The binder covered a largely hydrophobic surface on a domain of a GntR family transcriptional regulator from Pseudomonadota, with positively charged side chains along one edge. Every structure and binding outcome described here was predicted by computation, and none was measured.

Target sequence: MVAAPQLAANLTNMKLMSGGVTSELFEQIVYRMLSEGSYAKHRKRMVQRLMEAGGRVEQWLRRCGCELPMAFEGGMFIWARLPPGVNGELLAQEALKRSMVLAPGTLFGYDPAHRDLMRFNVAHSDEPRVQRVFEALLVQAVRAA

Starting binder, a 63-residue minibinder: MRSPREKRYSPLLRKQKRRDIAELQDLLNSLDDDDDDDDDVDKLFKAINILFDLEIILKLLEK

The two are predicted to dock like this:
Amino acid sequence: MVAAPQLAANLTNMKLMSGGVTSELFEQIVYRMLSEGSYAKHRKRMVQRLMEAGGRVEQWLRRCGCELPMAFEGGMFIWARLPPGVNGELLAQEALKRSMVLAPGTLFGYDPAHRDLMRFNVAHSDEPRVQRVFEALLVQAVRAA
Amino acid sequence: MRSPREKRYSPLLRKQKRRDIAELQDLLNSLDDDDDDDDDVDKLFKAINILFDLEIILKLLEK
Repeated sequence: MVAAPQLAANLTNMKLMSGGVTSELFEQIVYRMLSEGSYAKHRKRMVQRLMEAGGRVEQWLRRCGCELPMAFEGGMFIWARLPPGVNGELLAQEALKRSMVLAPGTLFGYDPAHRDLMRFNVAHSDEPRVQRVFEALLVQAVRAA
Repeated sequence: MRSPREKRYSPLLRKQKRRDIAELQDLLNSLDDDDDDDDDVDKLFKAINILFDLEIILKLLEK
């Protein structure tokens, strides 16, 4: 299982996408986590927790009516296709009002195929509060479609 | 020029950004303890979650 390289790649990708002064803060945080040993010291337990959480989140998303283009095989993210008619950008706006940050696929490119995708943070999405809020928002969005 | 809805969204994003940065700083300071307990793993898990939330917030603020 290769979670540490994937985590480093995801954090590096985030740095590249952030730009500017805030990129320096992210770079320093990532460097400290990877270099000062905190992540390396706990890497095996972190990998295990991510695999377990990802399995639960995958099952949860399917129960919500989402389609997963790729089965979860590890890592920090799961990509899911929202139910027909659901606008991911509007869903993210409503979620932010409840202090929940969602990542609609349109943030990652202009390809129309990304319009109905959403990227889920495995660790965050495993929380019952997050799941309850998302489910409520999704029900409202499906009924409005 | 932003729509009225985007104006409300931007202040919410900036508020969430400030909260996330403050929480991240607190978590990183607590990781300087040399404990090997589950508490440190939980703190690392939370810090990574916050970093990814900040990525999305910054992307949304750039639009």

The binder had two helices joined by an acidic loop. Its first helix lay against the target's Gln93, Leu96 and Ile29. Its second ran from the target's basic Lys41, Arg45 and Arg49, past Met46 and Phe26, to Val101 and Leu107. Each round added mutations, numbered on the binder, to the best design so far, called the baseline.

## Round 1: L31F + L58F

With L31F + L58F, predicted binding was about unchanged. Position 31, in the loop, had no steady target contact as either leucine or phenylalanine. In the second helix, Phe58 kept the leucine's contact with the target's Phe26 and exchanged Ser18 for Met17. The larger rings seemed to add little, and the baseline stayed.

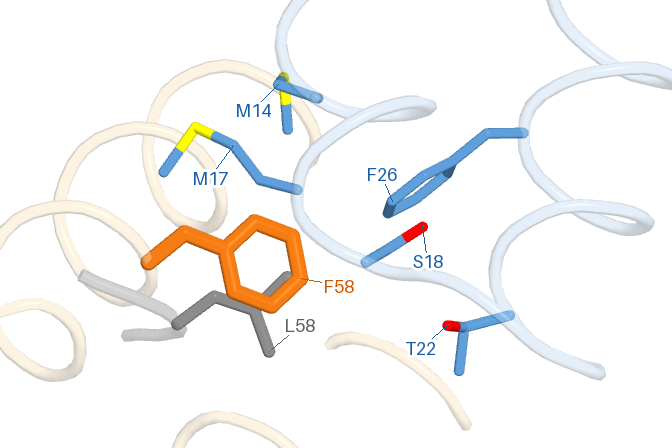
L58F near the target's Met17, Ser18 and Phe26, with the old side chain gray, the new one orange and target residues blue. Each close-up shows one of several predicted models, with close polar atoms joined by dashes; the text counts only contacts that most of the models share.

## Round 2: D32Q + F52D

D32Q + F52D came out ahead in the prediction and became the baseline. Phe52, in the second helix, had rested against the target's Asn10, Met14, Met76 and Phe77. Asp52 kept only Phe77 of these, but formed a salt bridge with Arg119 and a hydrogen bond to Asn121. In the loop, Gln32 gave up the aspartate's salt bridge to the target's Arg32.

Asp52 was the likelier source of the gain, though it was not tested alone. A carboxylate can suit a partly hydrophobic site when polar partners are there to receive it.

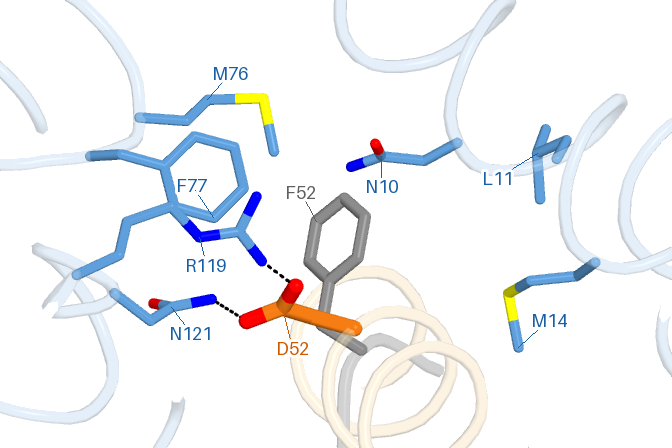
F52D among the target's Met14, Phe77, Arg119 and Asn121.

## Round 3: L28I + V41D

L28I + V41D was predicted to bind worse and was dropped. Ile28, in the first helix, kept the target's Ile29 but lost Gln28. Early in the second helix, Val41 had touched the target's His42, Arg45, Met46 and Arg49. Asp41 lost Met46 and Arg49 while gaining a hydrogen bond to His42 and a salt bridge to Arg45. The binder's Asp38 lost its own bridge to Arg45, so the new charge may simply have taken over an existing partner.

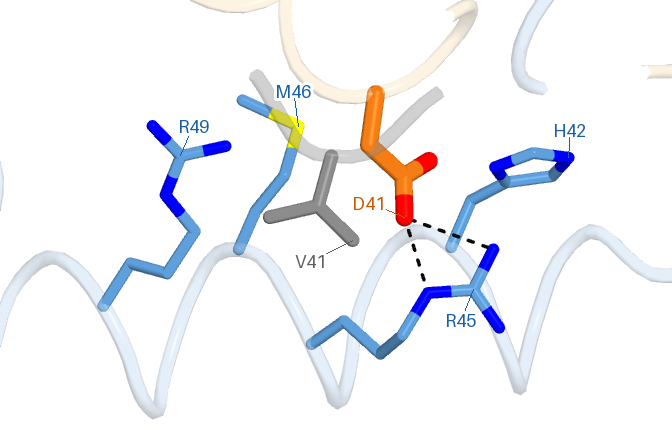
V41D beside the target's His42, Arg45, Met46 and Arg49.

## Round 4: V41D + F45W + N49I

V41D + F45W + N49I, all in the second helix, was computed to be favorable and was carried forward. Asp41 again bonded to the target's His42 and Arg45. Trp45 kept the phenylalanine's contacts with the target's Met46, Arg49, Leu50 and Ala123 and also reached Ala53. Ile49 traded a hydrogen bond to the target's Asn121 for packing against Ala123 and His124.

Since V41D had now appeared in both a loss and a gain, better nonpolar packing at 45 and 49 was a plausible explanation, though neither was isolated.

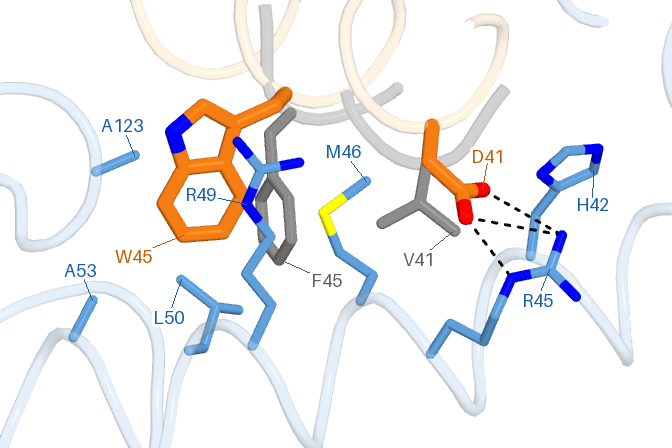
F45W and V41D with the target's His42, Arg45, Met46, Leu50, Ala53 and Ala123.

## Round 5: D40T + I56W

D40T + I56W was expected to be a far weaker binder and was discarded. Thr40, near the start of the second helix, still touched the target's His42 and removed a negative charge from beside Glu36, which should have been harmless. Farther along, Ile56 had fitted against the target's Val101 and Ala103. Trp56 lost Val101 and reached Phe108 and Arg119, and the binder settled in a different position, suggesting that the indole was too large.

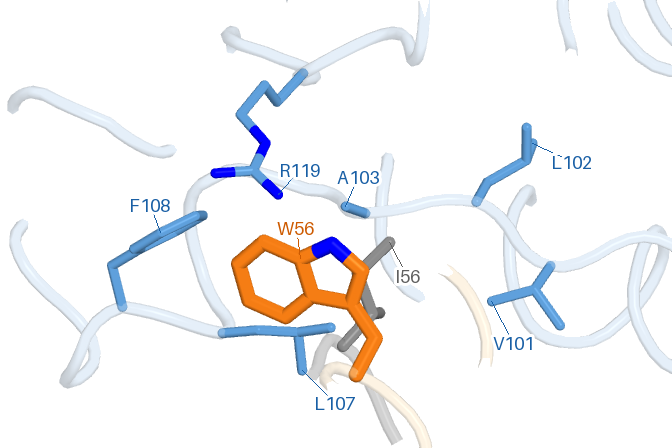
I56W near the target's Val101, Ala103, Phe108 and Arg119.

## Round 6: L24V + L51M + I56F

L24V + L51M + I56F fell far behind in the prediction, leaving the baseline in place. Leu24, in the first helix, had only grazed the target's Leu25, while Leu51, in the second, had met Met14 and Phe26. The mutant could not be placed reliably, so its contacts were unknown. Another aromatic at 56 made crowding a reasonable suspicion, without clearing the other mutations.

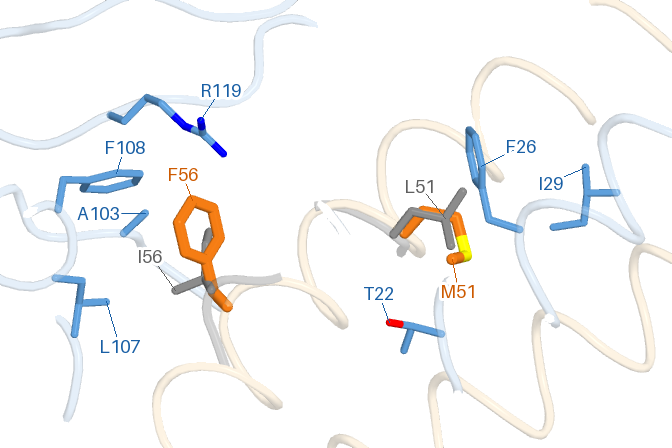
I56F and L51M with the target's Phe26, Ile29, Ala103 and Phe108.

## Round 7: Q16M + I21F + D41S

Q16M + I21F + D41S was computed to be strongly unfavorable and was rejected. In the first helix, Met16 kept the target's Ser99 but lost Leu96 and Val101, and Phe21 met Met14 and Lys15 instead of Val21. Ser41, short and uncharged, lost the aspartate's bonds to the target's His42 and Arg45. The binder moved, and its Asp52 lost the hydrogen bond to Asn121. The damage was too widespread to assign to one mutation.

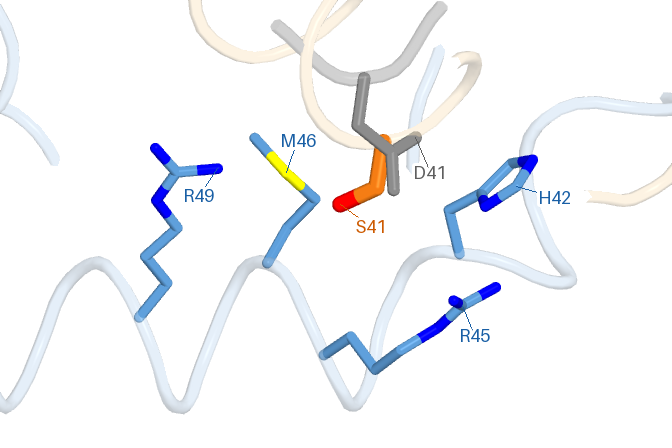
D41S beside the target's His42, Arg45, Met46 and Arg49.

## Round 8: D40I + L60F

D40I + L60F was predicted to bind better and became the new baseline. Asp40 had sat near the target's like-charged Glu36. Ile40 removed that repulsion, kept His42 and added a hydrophobic contact with Leu34. At the other end of the second helix, Phe60 retained the target's Leu107 and extended to Pro104, whose ring makes a good partner for an aromatic face. Either mutation, or both, could have contributed.

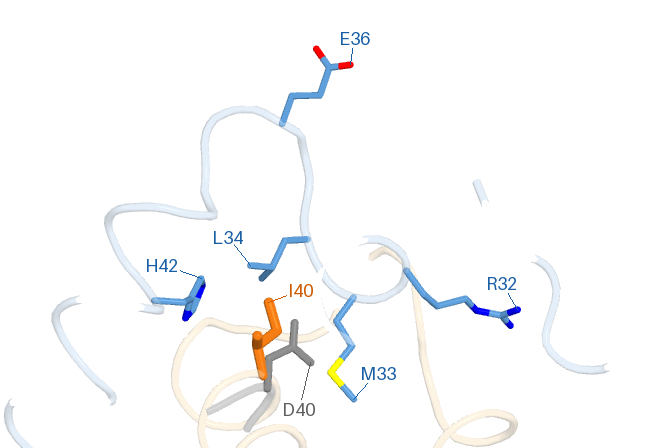
D40I near the target's Leu34, Glu36 and His42.

## Round 9: S3T + L28I

S3T + L28I left the prediction about level and was not kept. Position 3, near the binder's N-terminus, made no steady contact before or after. Ile28 lay against the target's Ala8 and Leu11, where leucine had touched Leu7 and Ile29. One set of nonpolar neighbors apparently served as well as the other.

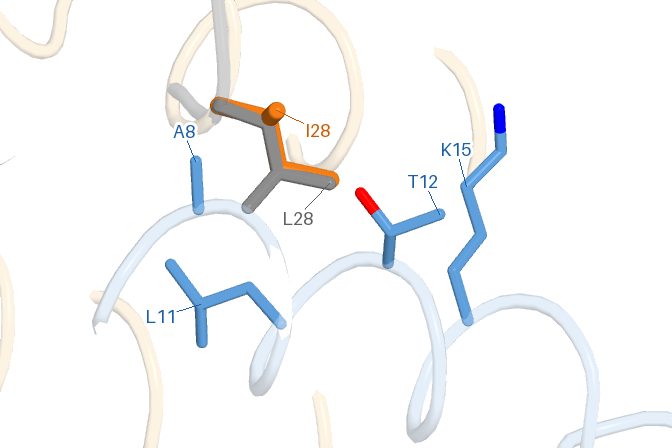
L28I near the target's Ala8 and Leu11, with the old binder laid onto the new pose.

## Round 10: E23R + D53L

E23R + D53L was expected to hurt badly, and the baseline held. Position 23, in the first helix, had no steady target contact with either charge. In the second helix, Leu53 touched the target's Val101 just as aspartate had. Yet the binder shifted, and its Arg5 and Tyr9 came away from the target's Gln93. Leucine beside valine looked chemically sensible, and the local contacts did not explain the loss.

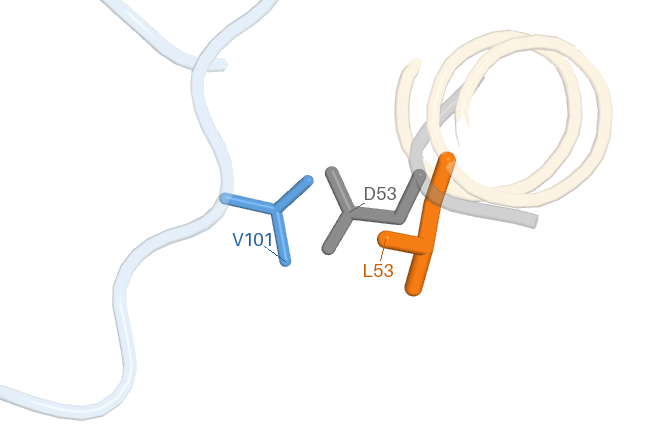
D53L next to the target's Val101.

## Round 11: D41T + D53L

D41T + D53L came out behind in the prediction and was set aside. Thr41 touched the target's Met46 but gave up the bonds to His42 and Arg45, a plausible cost. Leu53 reached the target's His124 as well as Val101, while the first helix again lost contacts. Both designs carrying D53L had fared worse, which cast suspicion on it without isolating it.

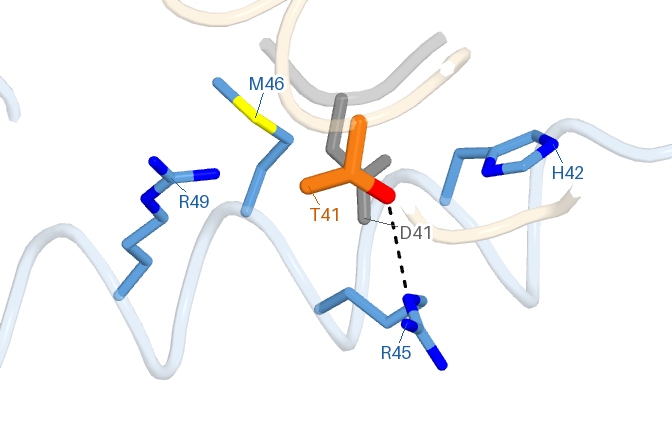
D41T among the target's His42, Arg45, Met46 and Arg49.

## Round 12: I56V + K63Q

Predicted binding barely moved with I56V + K63Q, so the baseline remained. Val56 preserved the isoleucine's contacts with the target's Val101 and Ala103. The binder's last residue only brushed the target near Thr106, whether lysine or glutamine. Set beside the aromatic substitutions, this suggested that position 56 could shrink slightly but had little room to grow.

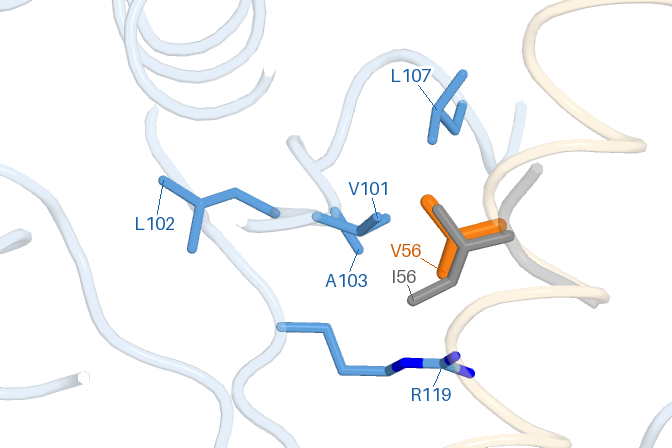
I56V against the target's Val101 and Ala103.

## Round 13: I21Q + D26K

I21Q + D26K was computed to be roughly neutral and was not adopted. Neither first-helix position touched the target steadily before or after, which probably explained why a polar replacement and a charge reversal mattered so little.

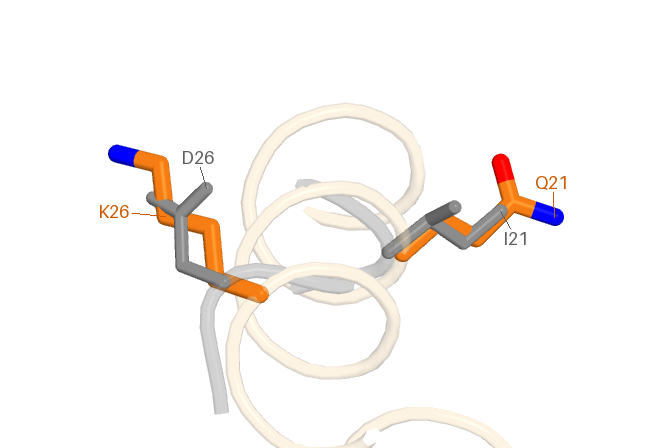
I21Q and D26K, with no target residue close enough to be drawn.

## Round 14: D38Y + L51Q

D38Y + L51Q, both in the second helix, roughly tied with the baseline in the prediction and went no further. Tyr38 lost the aspartate's salt bridge to the target's Arg45. Gln51 kept the target's Phe26 but lost Thr22 and Ile29. New first-helix contacts with the target's Thr22, Leu25 and Ile29 may have compensated, and the binder's Asp41 was still available to pair with Arg45.

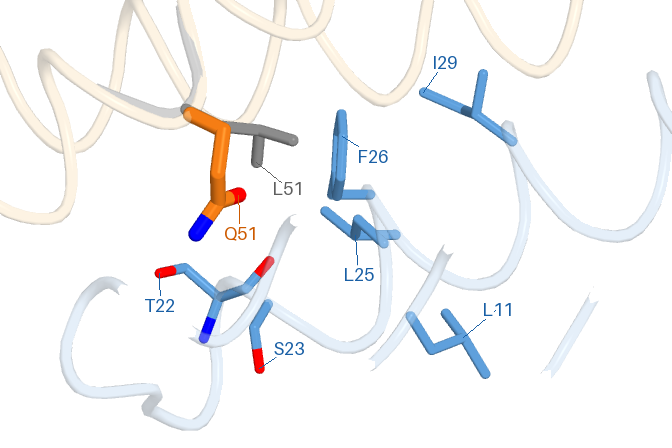
L51Q near the target's Thr22, Phe26 and Ile29.

## Round 15: R5Q + Y9V + L13A

R5Q + Y9V + L13A made no clear difference to predicted binding and was not retained. All three shortened first-helix side chains. Gln5 lost the target's Leu90 and only skimmed Gln93, Val9 kept Gln93 but lost Leu96, and Ala13 scarcely reached Leu96. These contacts therefore seemed to contribute little.

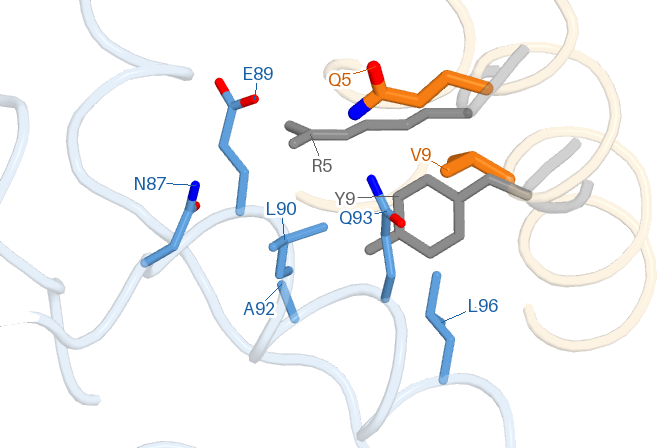
Y9V and R5Q along the target's Leu90, Gln93 and Leu96.

## Round 16: L13F + I40V

L13F + I40V was expected to be a weaker binder and was dropped. Phe13 extended beyond the target's Leu96 to Ser99 and Val101, but the binder was displaced, and its Arg5 and Tyr9 lost Gln93. Val40 kept the target's His42 but no longer reached Leu34. Extra bulk at 13, reduced reach at 40, or both could have been responsible.

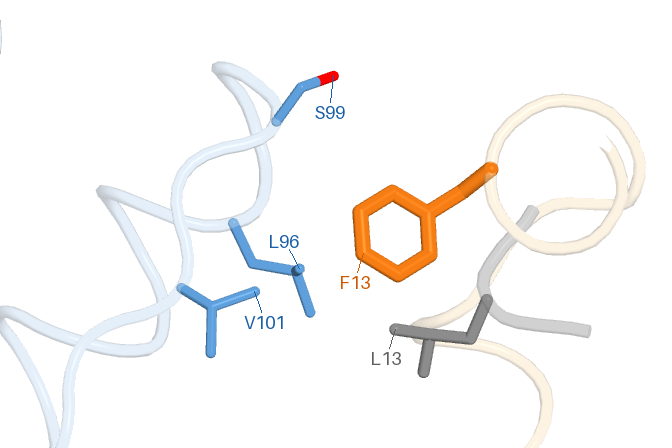
L13F near the target's Leu96, Ser99 and Val101, with the old binder laid onto the new pose.

## What the predictions favored

The best design was the baseline from round 8, carrying D32Q + D40I + D41 in place of valine, along with F45W + N49I + F52D + L60F. It was predicted to bind far better than the start, with a confidently modelled interface.

Final binder: MRSPREKRYSPLLRKQKRRDIAELQDLLNSLQDDDDDDDIDDKLWKAIIILDDLEIILKFLEK

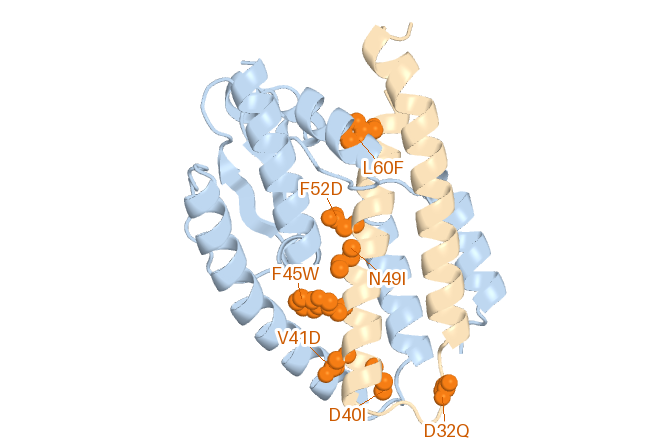
The final complex, with the target pale blue, the binder pale orange and side chains that differ from the start as orange spheres.

The predictions favored an interface carried by the binder's second helix, although mutations always came in groups and individual roles remained inferences. Nonpolar side chains suited it at intervals: isoleucine at 40 for the target's Leu34, tryptophan at 45 for the patch around Met46 and Leu50, isoleucine at 49 for Ala123 and His124, and phenylalanine at 60 for Pro104 and Leu107. Aspartate fitted where it had polar partners, at 52 with the target's Arg119 and Asn121 and, less clearly, at 41 with His42 and Arg45. Position 56 favored a compact, branched side chain against the target's Val101 and Ala103.

Binder positions 21, 26, 38 and 63 tolerated change, and 5, 9 and 13 tolerated trimming. The predictions argued against aromatics at 56 and, more tentatively, against leucine at 53, added bulk at 13, serine or threonine at 41, and a negative charge at 40 beside the target's Glu36.